# Minibinder design against the LexA repressor

The binder covers a surface of the bacterial LexA repressor made up of an exposed strand near the C-terminus, adjoining hydrophobic side chains and nearby loops. All structures and binding outcomes here are computed, not measured.

Target sequence: MTVRERLTRRQKEILEYIESMITEHGKSPTIREIGEKFDISSTNGVRAHLEVLMKKGYIRREKLISRGIELVRSLAGPVRRIPLVGAVPAGNPITAVENIEGEIAVDTSFLPSGDTFTLRVTGESMINAGIYDGDLVLVKRQKSAEPGDIVVAVIGDEATVKRYFPEEGRVRLQPENETFKPIMVDKRSPDFYIAGKVVGLMRRIQ

Starting minibinder, 71 residues: MPRATIERYELSGGRELVVITNRNGRELEILYEGKPVHYVYEGWQFTYFFDKPDPEVVALVNRVVRRFLAQ

This is the structural model for those sequences.
């Protein structure tokens, strides 16, 4: 994902007007309507602003269509690069530098407060929760979870994605797939910890 | 090139789901009560998980996403 160049205050106002017309009225404004709204008497003046918005990646324009302005939805607002975890070695925190195989740029509006990482899912143990093999789960780093949360749990040198259910003296890590058995972990096992809560996922579209 | 389309769904209790489709139907944003819960952009989809999911909301989001991806 690419961060877009910032707009001037005036250009941001024009973009907000275009967005409001599309979202509230189901149609983009014409050049004339933009000129009237912003007291710009020259159609070339309006076109100059639209050309800047197009160059910076905020809109697309079909010049042969009078209402041909489209929004380019982008994650190019403030983005945060969050780590993609590739390995889970024993004895190191899951987000230690040597475990990171890359970074994913994510719009900060999709991120919880606090530290976040991503993890690639392998296998089908969570398919009834809508998490499929190859997905990237978006994980808020935290040491605890509430019953029913989907978590990344680390046991020894392996990470697993499961629902978290605390029980007397143990934790049940519950798959969301009937063909998989729960994992029962002693609550005090030195090899076990919660790496974080899954708050969403990213998936490529084929 | 088609314009952005906007669909508004009224859920029980006066709650609202807004679906915005852009760019020949290749980009999608779903807002639940004004907050993004699903997003399709540049060949990726992003899904936020609900705390305490409401089956009505989940079913509607899934139906909208399925329809969008089938295009």
């Amino acid at each position: 994902m690419t961060v877009r160049e910032r707009l001037t205050r005036r250009q941001k106002e024009i973009l907000e007007y275009i967005e409001s017309m599309i979202t509230e009225h189901g149609k983009s404004p014409t050049i004339r309507e933009i000129g009237e709204k912003f007291d710009i008497s020259s159609t070339n003046g309006v076109r100059a602003h639209l050309e800047v918005l197009m160059k910076k990646g905020y809109i697309r324009r079909e010049k042969l269509i009078s209402r041909g302005i489209e929004l380019v939805r982008s994650l190019a607002g403030p983005v945060r690069r969050i780590p993609l975890v590739g390995a889970v070695p024993a004895g190191n925190p899951i987000t230690a530098v040597e475990n990171i195989e890359g970074e994913i740029a994510v719009d900060t509006s999709f991120l919880p407060s606090g530290d976040t990482f991503t993890l690639r899912v392998t296998g089908e143990s969570m398919i009834n929760a809508g998490i499929y093999d190859g997905d990237l789960v978006l994980v808020k780093r935290q040491k605890s979870a509430e019953p029913g949360d989907i978590v990344v749990a680390v046991i020894g040198d392996e990470a697993t994605v499961k629902r978290y259910f605390p029980e007397e003296g143990r934790v049940r890590l519950q798959p969301e797939n009937e063909t998989f058995k729960p994992i029962m972990v002693d609550k005090r096992s030195p090899d076990f910890y919660i790496a974080g809560k899954v708050v969403g996922l990213m998936r490529r579209i084929q | 090139m088609p314009r952005a389309t906007i669909e508004r769904y009224e859920l029980s209790g006066g709650r609202e789901l807004v679906v915005i489709t852009n760019r020949n139907g290749r980009e999608l944003e779903i807002l639940y009560e004004g907050k993004p819960v699903h997003y399709v952009y540049e060949g990726w989809q992003f899904t936020y998980f609900f705390d305490k999911p409401d089956p009505e909301v989940v079913a509607l989001v899934n139906r909208v996403v399925r329809r969008f991806l089938a295009q």

The binder's fifth strand pairs with the target through backbone hydrogen bonds to target Val199, Leu201 and Arg203. Each candidate makes replacements in the binder and is compared with the running best, initially the starting design.

## 1. Trp44Gln and Tyr48Trp

In the binder's fifth strand, Trp44 lies against target Leu136, Met202, Arg203 and Arg204. Binder Tyr48 touches target Phe110 and hydrogen-bonds to the target backbone at Phe110 and Leu111. The prediction for this pair: probably a far worse binder.

No reliable pose emerges. Glutamine may be too small to replace the indole, or the new tryptophan may fit poorly.

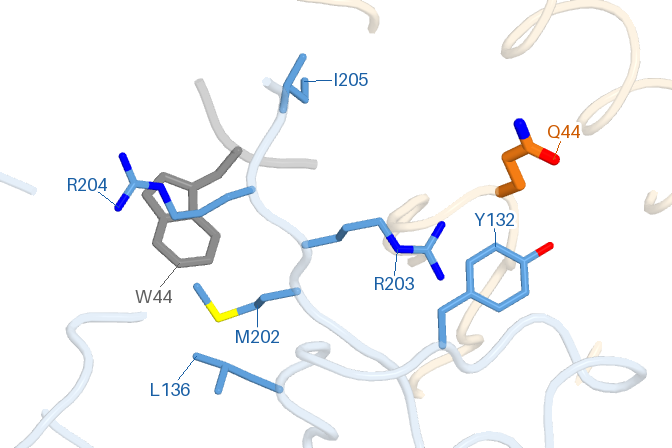
Trp44Gln laid onto the earlier pose near target Leu136, Met202 and Arg204, with the old side chain gray, the new one orange and target residues blue. Dashes in these pictures mark polar contacts in a single prediction; the discussion ignores those that don't recur across predictions.

## 2. Gln45Glu and Thr47Val

Binder Gln45 pairs with the backbone of target Arg203 and touches target Ile205. Further along the strand, Thr47 pairs with and rests against target Leu201. Swap in glutamate and valine and the design ends up a stronger predicted binder, becoming the running best.

Those contacts persist, and Glu45 adds a salt bridge to target Arg203. Valine trades a hydroxyl for a methyl, which plausibly suits the target leucine. Either replacement could supply the gain.

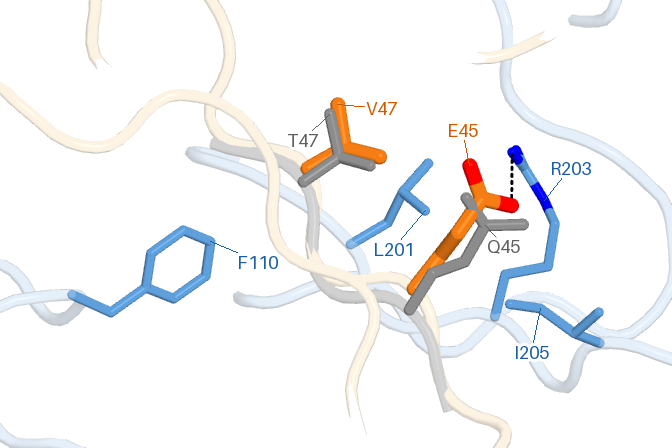
Gln45Glu and Thr47Val beside target Phe110, Leu201, Arg203 and Ile205.

## 3. Asn24Asp and Gly25Ile

Both residues sit in a binder loop without lasting target contact. The predicted effect of replacing them is strongly detrimental to binding.

The candidate cannot be placed with confidence, so contacts offer no explanation. The loop may need a backbone shape that glycine allows and branched isoleucine resists.

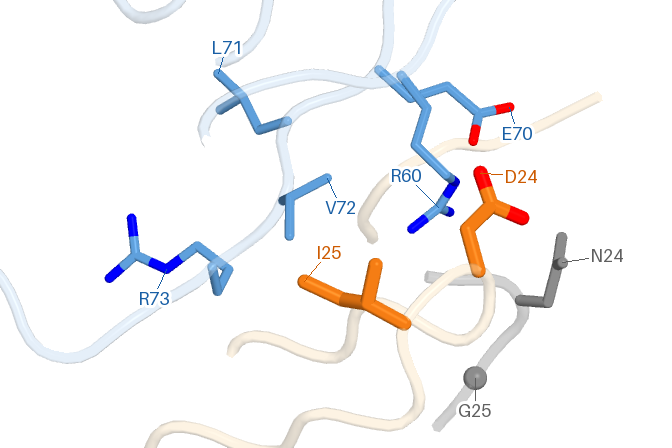
Asn24Asp and Gly25Ile laid onto the earlier pose near target Arg60, Glu70 and Arg73.

## 4. Glu45Leu and Val47Thr

Binder Glu45 forms the salt bridge to target Arg203, and binder Val47 rests on target Leu201. Computed binding after these replacements is much weaker.

There is no dependable pose to inspect. Leucine cannot form the bridge, and threonine returns a polar group to a nonpolar contact. The starting design docks with threonine and no bridge, however, so leucine or the combination probably carries a further cost.

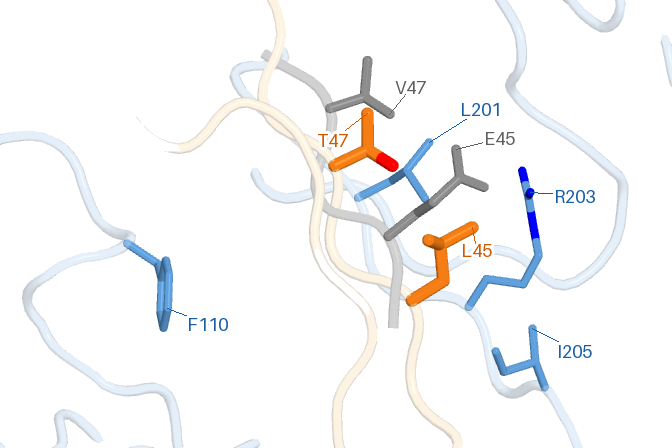
Glu45Leu and Val47Thr with target Leu201, Arg203 and Ile205.

## 5. Glu29Gly and Trp44His

Glu29, in the binder's third strand, forms a salt bridge with target Arg73, while binder Trp44 covers the patch around target Leu136 and Met202. Predicted consequence: greatly weakened binding.

The candidate finds no trustworthy placement. Histidine offers less nonpolar surface than tryptophan, and glycine may loosen its strand as well as removing a charge.

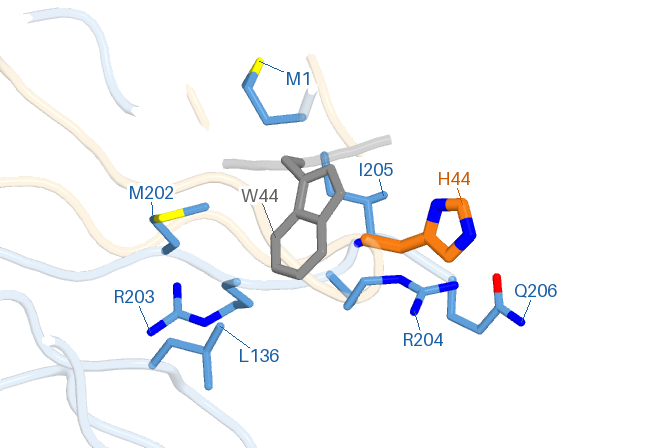
Trp44His laid onto the earlier pose near target Leu136, Met202, Arg203 and Arg204.

## 6. Arg23Ser and Glu45Leu

Binder loop residue Arg23 touches the similarly charged target Arg60. Binder Glu45 bridges to target Arg203 and touches target Ile205. The computed verdict on this pair: probably a worse binder.

Ser23 hydrogen-bonds to target Glu70. Leu45 keeps the backbone pairing but loses both other contacts, a loss that seems to outweigh any relief from charge repulsion in the loop.

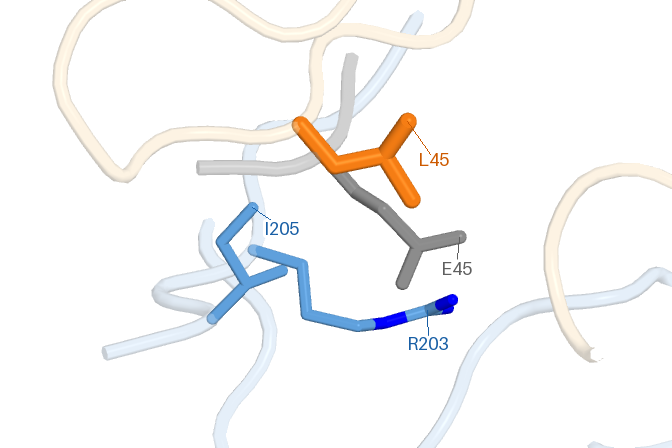
Glu45Leu beside target Arg203 and Ile205.

## 7. Asn24Asp and Tyr39Lys

Binder Asn24 has no regular partner, and Tyr39, in the binder's fourth strand, leans on target Leu75. Put in aspartate and lysine and the design comes out a stronger binder in the prediction. Both replacements carry forward.

Lys39 forms a salt bridge with target Asp107, hydrogen-bonds to the backbone of target Leu75, and lies against target Leu75 and Phe110. Its hydrocarbon stem and charged tip appear to suit this mixed site. Asp24 still lacks a partner, making lysine the likelier contributor, though the two are not separated.

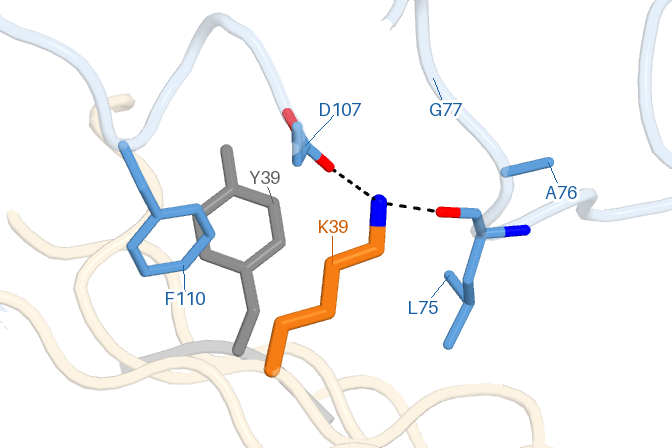
Tyr39Lys among target Leu75, Asp107 and Phe110.

## 8. Tyr41Ala and Phe49Gln

Tyr41, in the binder's fourth strand, touches target Leu75 and Ala76. Binder Phe49 pairs with target Val199 and nestles among target Ile131, Ile150 and Val198 through Leu201. The modelled effect on binding is severely unfavorable.

Neither new residue holds a target contact, and the binder shifts. Removing both rings probably strips away hydrophobic anchoring, with polar glutamine a poor match for such a greasy pocket.

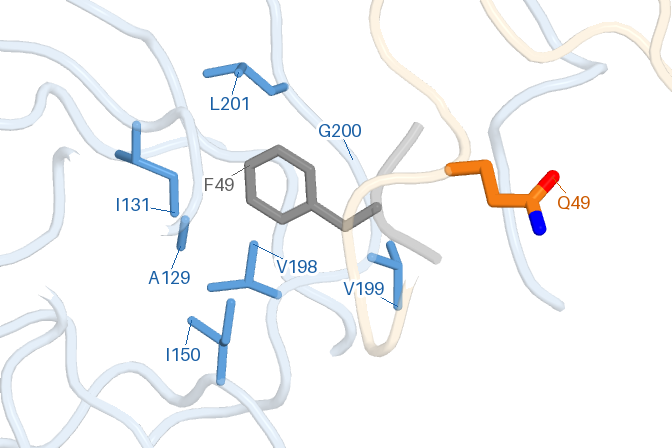
Phe49Gln with target Ile131, Ile150, Val198 and Leu201.

## 9. Arg8Lys and Lys39Asp

Arg8, in the binder's first strand, hydrogen-bonds to the backbone of target Thr23. Binder Lys39 engages target Leu75, Asp107 and Phe110. Binding after these replacements is predicted to be far weaker.

The pose moves, Lys8 only grazes target His25 and Gly26, and Asp39 bridges to target Arg73. Repulsion from target Asp107 may drive the new carboxylate away from the lysine's site.

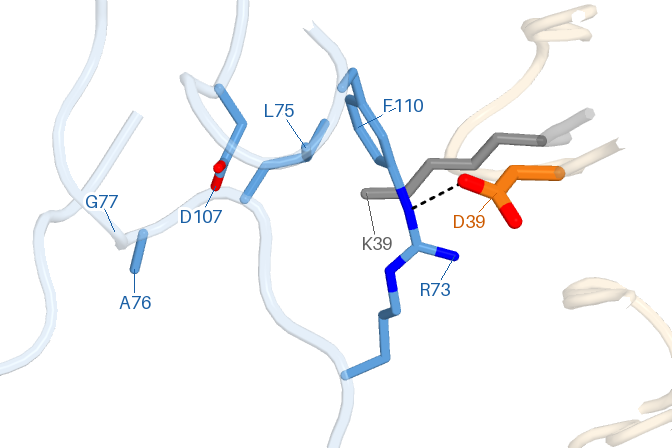
Lys39Asp with target Arg73, Leu75, Asp107 and Phe110.

## 10. Leu28Lys

Leu28, in the binder's third strand, makes only glancing contact with target Leu75. Expected consequence of lysine here: roughly preserved binding, so the running best stays.

Lys28 brushes the same residue, suggesting that this position contributes little. The salt bridge from binder Glu29 to target Arg73 disappears at no evident cost.

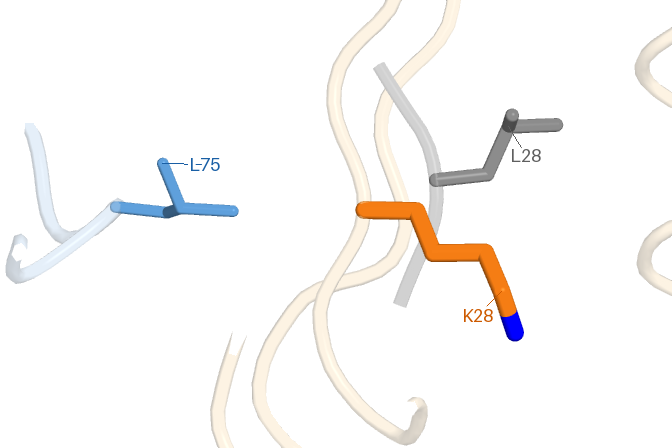
Leu28Lys beside target Leu75.

## 11. Glu42Asp

Glu42, in the loop before the binder's fifth strand, just reaches target Thr2. The prediction for aspartate: probably a better binder. It joins the running best.

Asp42 makes a backbone hydrogen bond with target Arg204. Binder Tyr41 now touches and hydrogen-bonds to target Asp107, and binder Glu27 bonds to the backbone of target Leu75, although contacts with target Arg60 and Arg73 are lost. With charge unchanged, the shorter side chain may help the turn settle against the target.

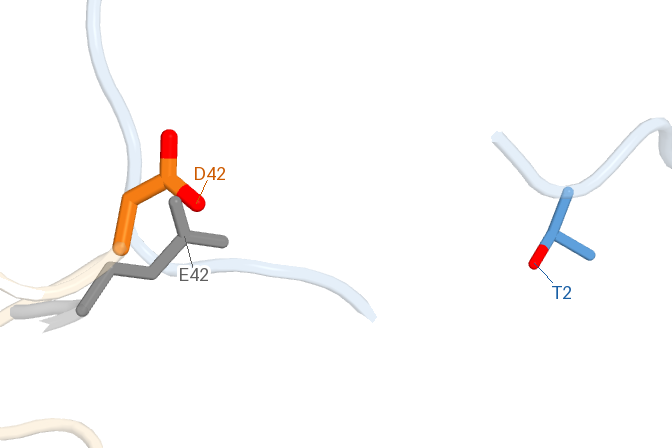
Glu42Asp with target Thr2.

## 12. Lys39Gln and Phe46Tyr

Binder Lys39 links target Leu75, Asp107 and Phe110. Phe46, in the binder's fifth strand, sits against target Val106, Asp107, Phe110 and Met202. Swap in glutamine and tyrosine and the design ends up a weaker predicted binder.

In an altered pose, Gln39 only skims target Arg73, while Tyr46 retains just target Phe110 and Met202. The missing positive charge, the added hydroxyl in a largely nonpolar site, or both may be responsible.

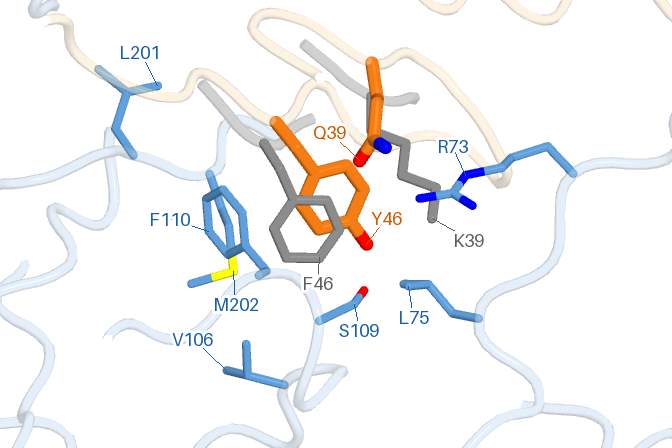
Phe46Tyr and Lys39Gln with target Arg73, Val106, Phe110 and Met202.

## 13. Arg3Glu and Val47Asn

Arg3, near the binder's N-terminus, touches target Glu70, and binder Val47 pairs with and rests on target Leu201. The computed effect on binding is highly detrimental.

Glu3 loses contact, perhaps repelled by the target glutamate, and binder Tyr41 lets go of target Asp107. Asn47 keeps valine's contacts, so any cost there may reflect asparagine's polarity and lower preference for strands.

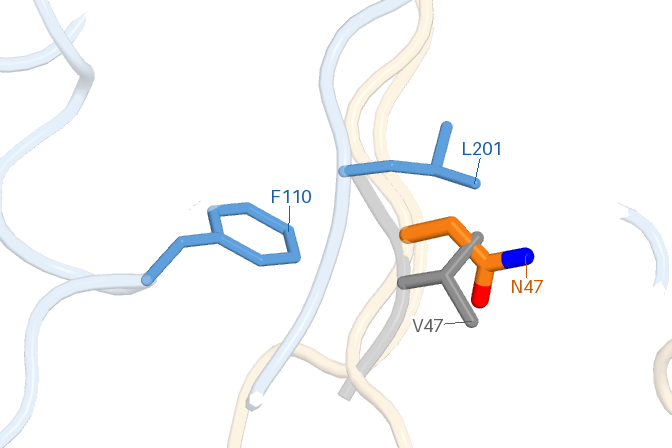
Val47Asn beside target Phe110 and Leu201.

## 14. Lys35Leu and His38Leu

In the binder's fourth strand, Lys35 lightly touches target Ser109, and His38 grazes target Phe110. Modelled binding after the two replacements is much weaker.

Leu35 has no lasting partner, and Leu38 still grazes the same ring. Binder Glu27, Pro36 and Tyr41 each lose a contact, hinting at a disturbed sheet, but the local contacts do not explain so large a drop.

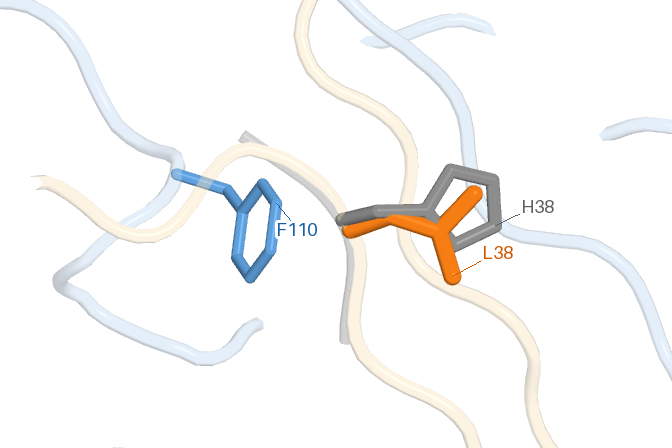
His38Leu beside target Phe110.

## 15. Lys39Ile and Glu45Gln

Binder Lys39 and Glu45 form salt bridges with target Asp107 and Arg203, respectively. Predicted consequence of the neutral replacements: sharply weakened binding.

The binder repositions. Ile39 touches only target Phe110, while Gln45 keeps its backbone pairing and lies against target Arg203 and Ile205. Packing apparently cannot make up for the lost bridges and lysine's hydrogen bond.

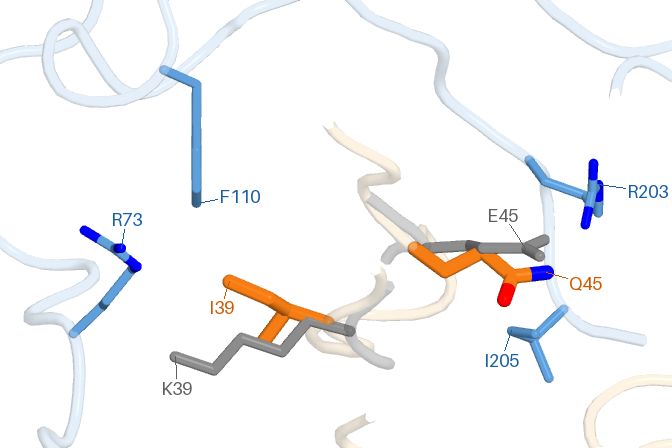
Lys39Ile and Glu45Gln near target Phe110, Arg203 and Ile205, with the old binder laid onto the new pose.

## 16. Lys35Asp and Phe49His

Binder Lys35 brushes target Ser109, while binder Phe49 fills the pocket lined by target Ile131, Ile150 and Val198. The computed verdict: probably a much worse binder.

Asp35 has no stable contact. His49 keeps the backbone bond to target Val199 but loses the pocket contacts, suggesting that a smaller, polar ring cannot stand in for phenylalanine. The charge reversal at binder position 35 may also contribute.

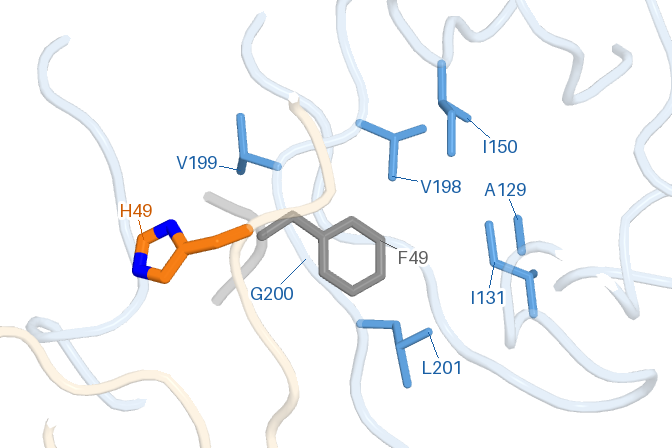
Phe49His with target Ile131, Ile150, Val198 and Val199.

## 17. Arg8Leu and Trp44Asp

Binder Arg8 has no persistent contact in the running best, while binder Trp44 spans target Leu136 and Met202 through Arg204. Bring in leucine and aspartate and the design becomes a far weaker binder in the prediction.

Leu8 also lacks a partner. Asp44 forms a salt bridge with target Arg204 but gives up the indole's broad packing, which is probably worth more than the new charge pair.

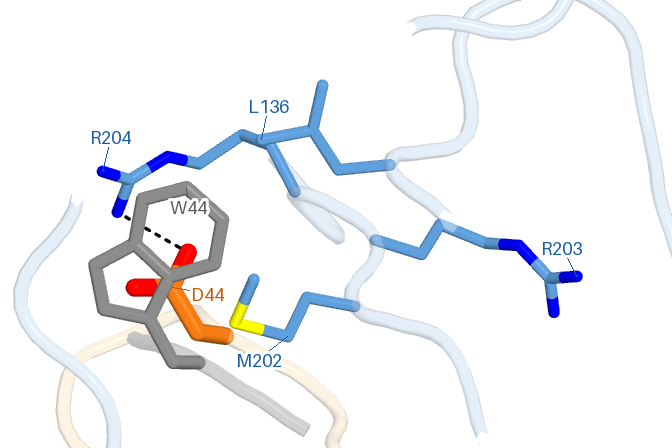
Trp44Asp with target Leu136, Met202, Arg203 and Arg204.

## 18. Lys39Arg

Binder Lys39 bridges to target Asp107, bonds to the backbone of target Leu75, and rests on target Leu75 and Phe110. The predicted effect of arginine on binding is strongly unfavorable.

Arg39 only skims target Ser74, Asp107 and Ser109, and binder Glu27 loses its hold on target Leu75. This lone replacement indicates that positive charge is not enough: the longer side chain and broad guanidinium probably fit poorly where lysine's compact tip sits.

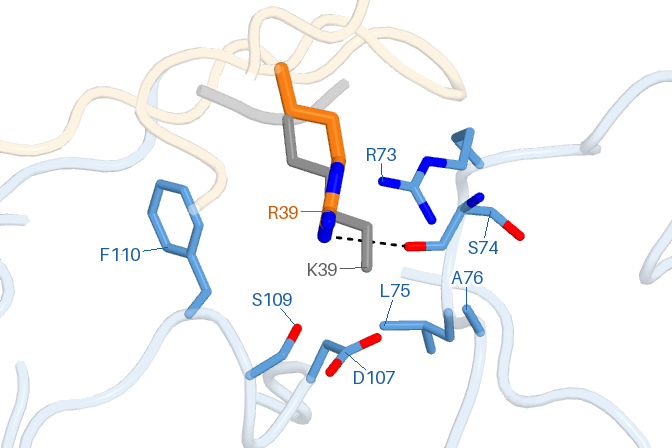
Lys39Arg among target Ser74, Leu75, Asp107 and Ser109.

## The final design

Candidate 11 is the overall best, carrying Asn24Asp, Tyr39Lys, Glu42Asp, Gln45Glu and Thr47Val. It is predicted to bind far better than the starting design, and its interface is modelled with confidence.

Final sequence: MPRATIERYELSGGRELVVITNRDGRELEILYEGKPVHKVYDGWEFVYFFDKPDPEVVALVNRVVRRFLAQ

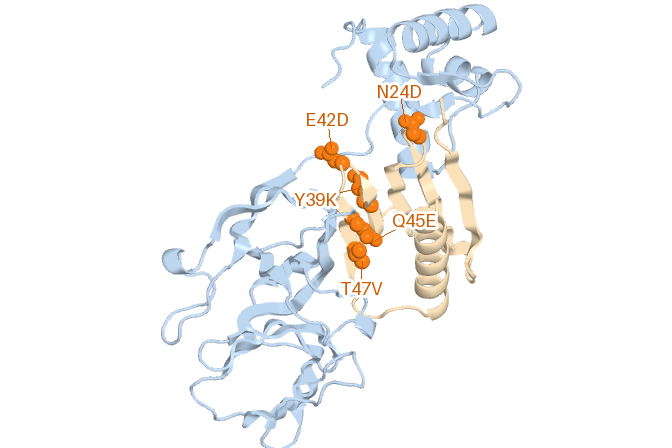
The whole final complex, with the target pale blue, the binder pale orange and side chains that differ from the start as orange spheres.

## What this target wants from a binder

The predictions favor a strand that pairs with target Val199, Leu201 and Arg203, anchored by a large hydrophobic ring at each end. Binder Trp44 covers target Leu136 and Met202, and binder Phe49 fills the pocket at target Ile131 and Ile150. Between them, the favored binder residues are Glu45 opposite target Arg203, Phe46 against target Val106 and Phe110, and Val47 on target Leu201.

Beside that strand, the predictions favor lysine at binder position 39, reaching both target Asp107 and the backbone of target Leu75. They also favor the shorter aspartate at binder position 42, with neighboring Tyr41 bonding to target Asp107.

Binder changes to avoid, by these predictions, are smaller or polar residues at 44 and 49, loss of the charge at 45, asparagine at 47, and substitutes for Lys39, even arginine. Most of that evidence comes from paired replacements, so individual contributions remain uncertain. Sparse contact does not make a position safe to change: binder position 28 tolerates lysine, but candidates altering binder Gly25, Lys35 or His38 are predicted to bind far more weakly.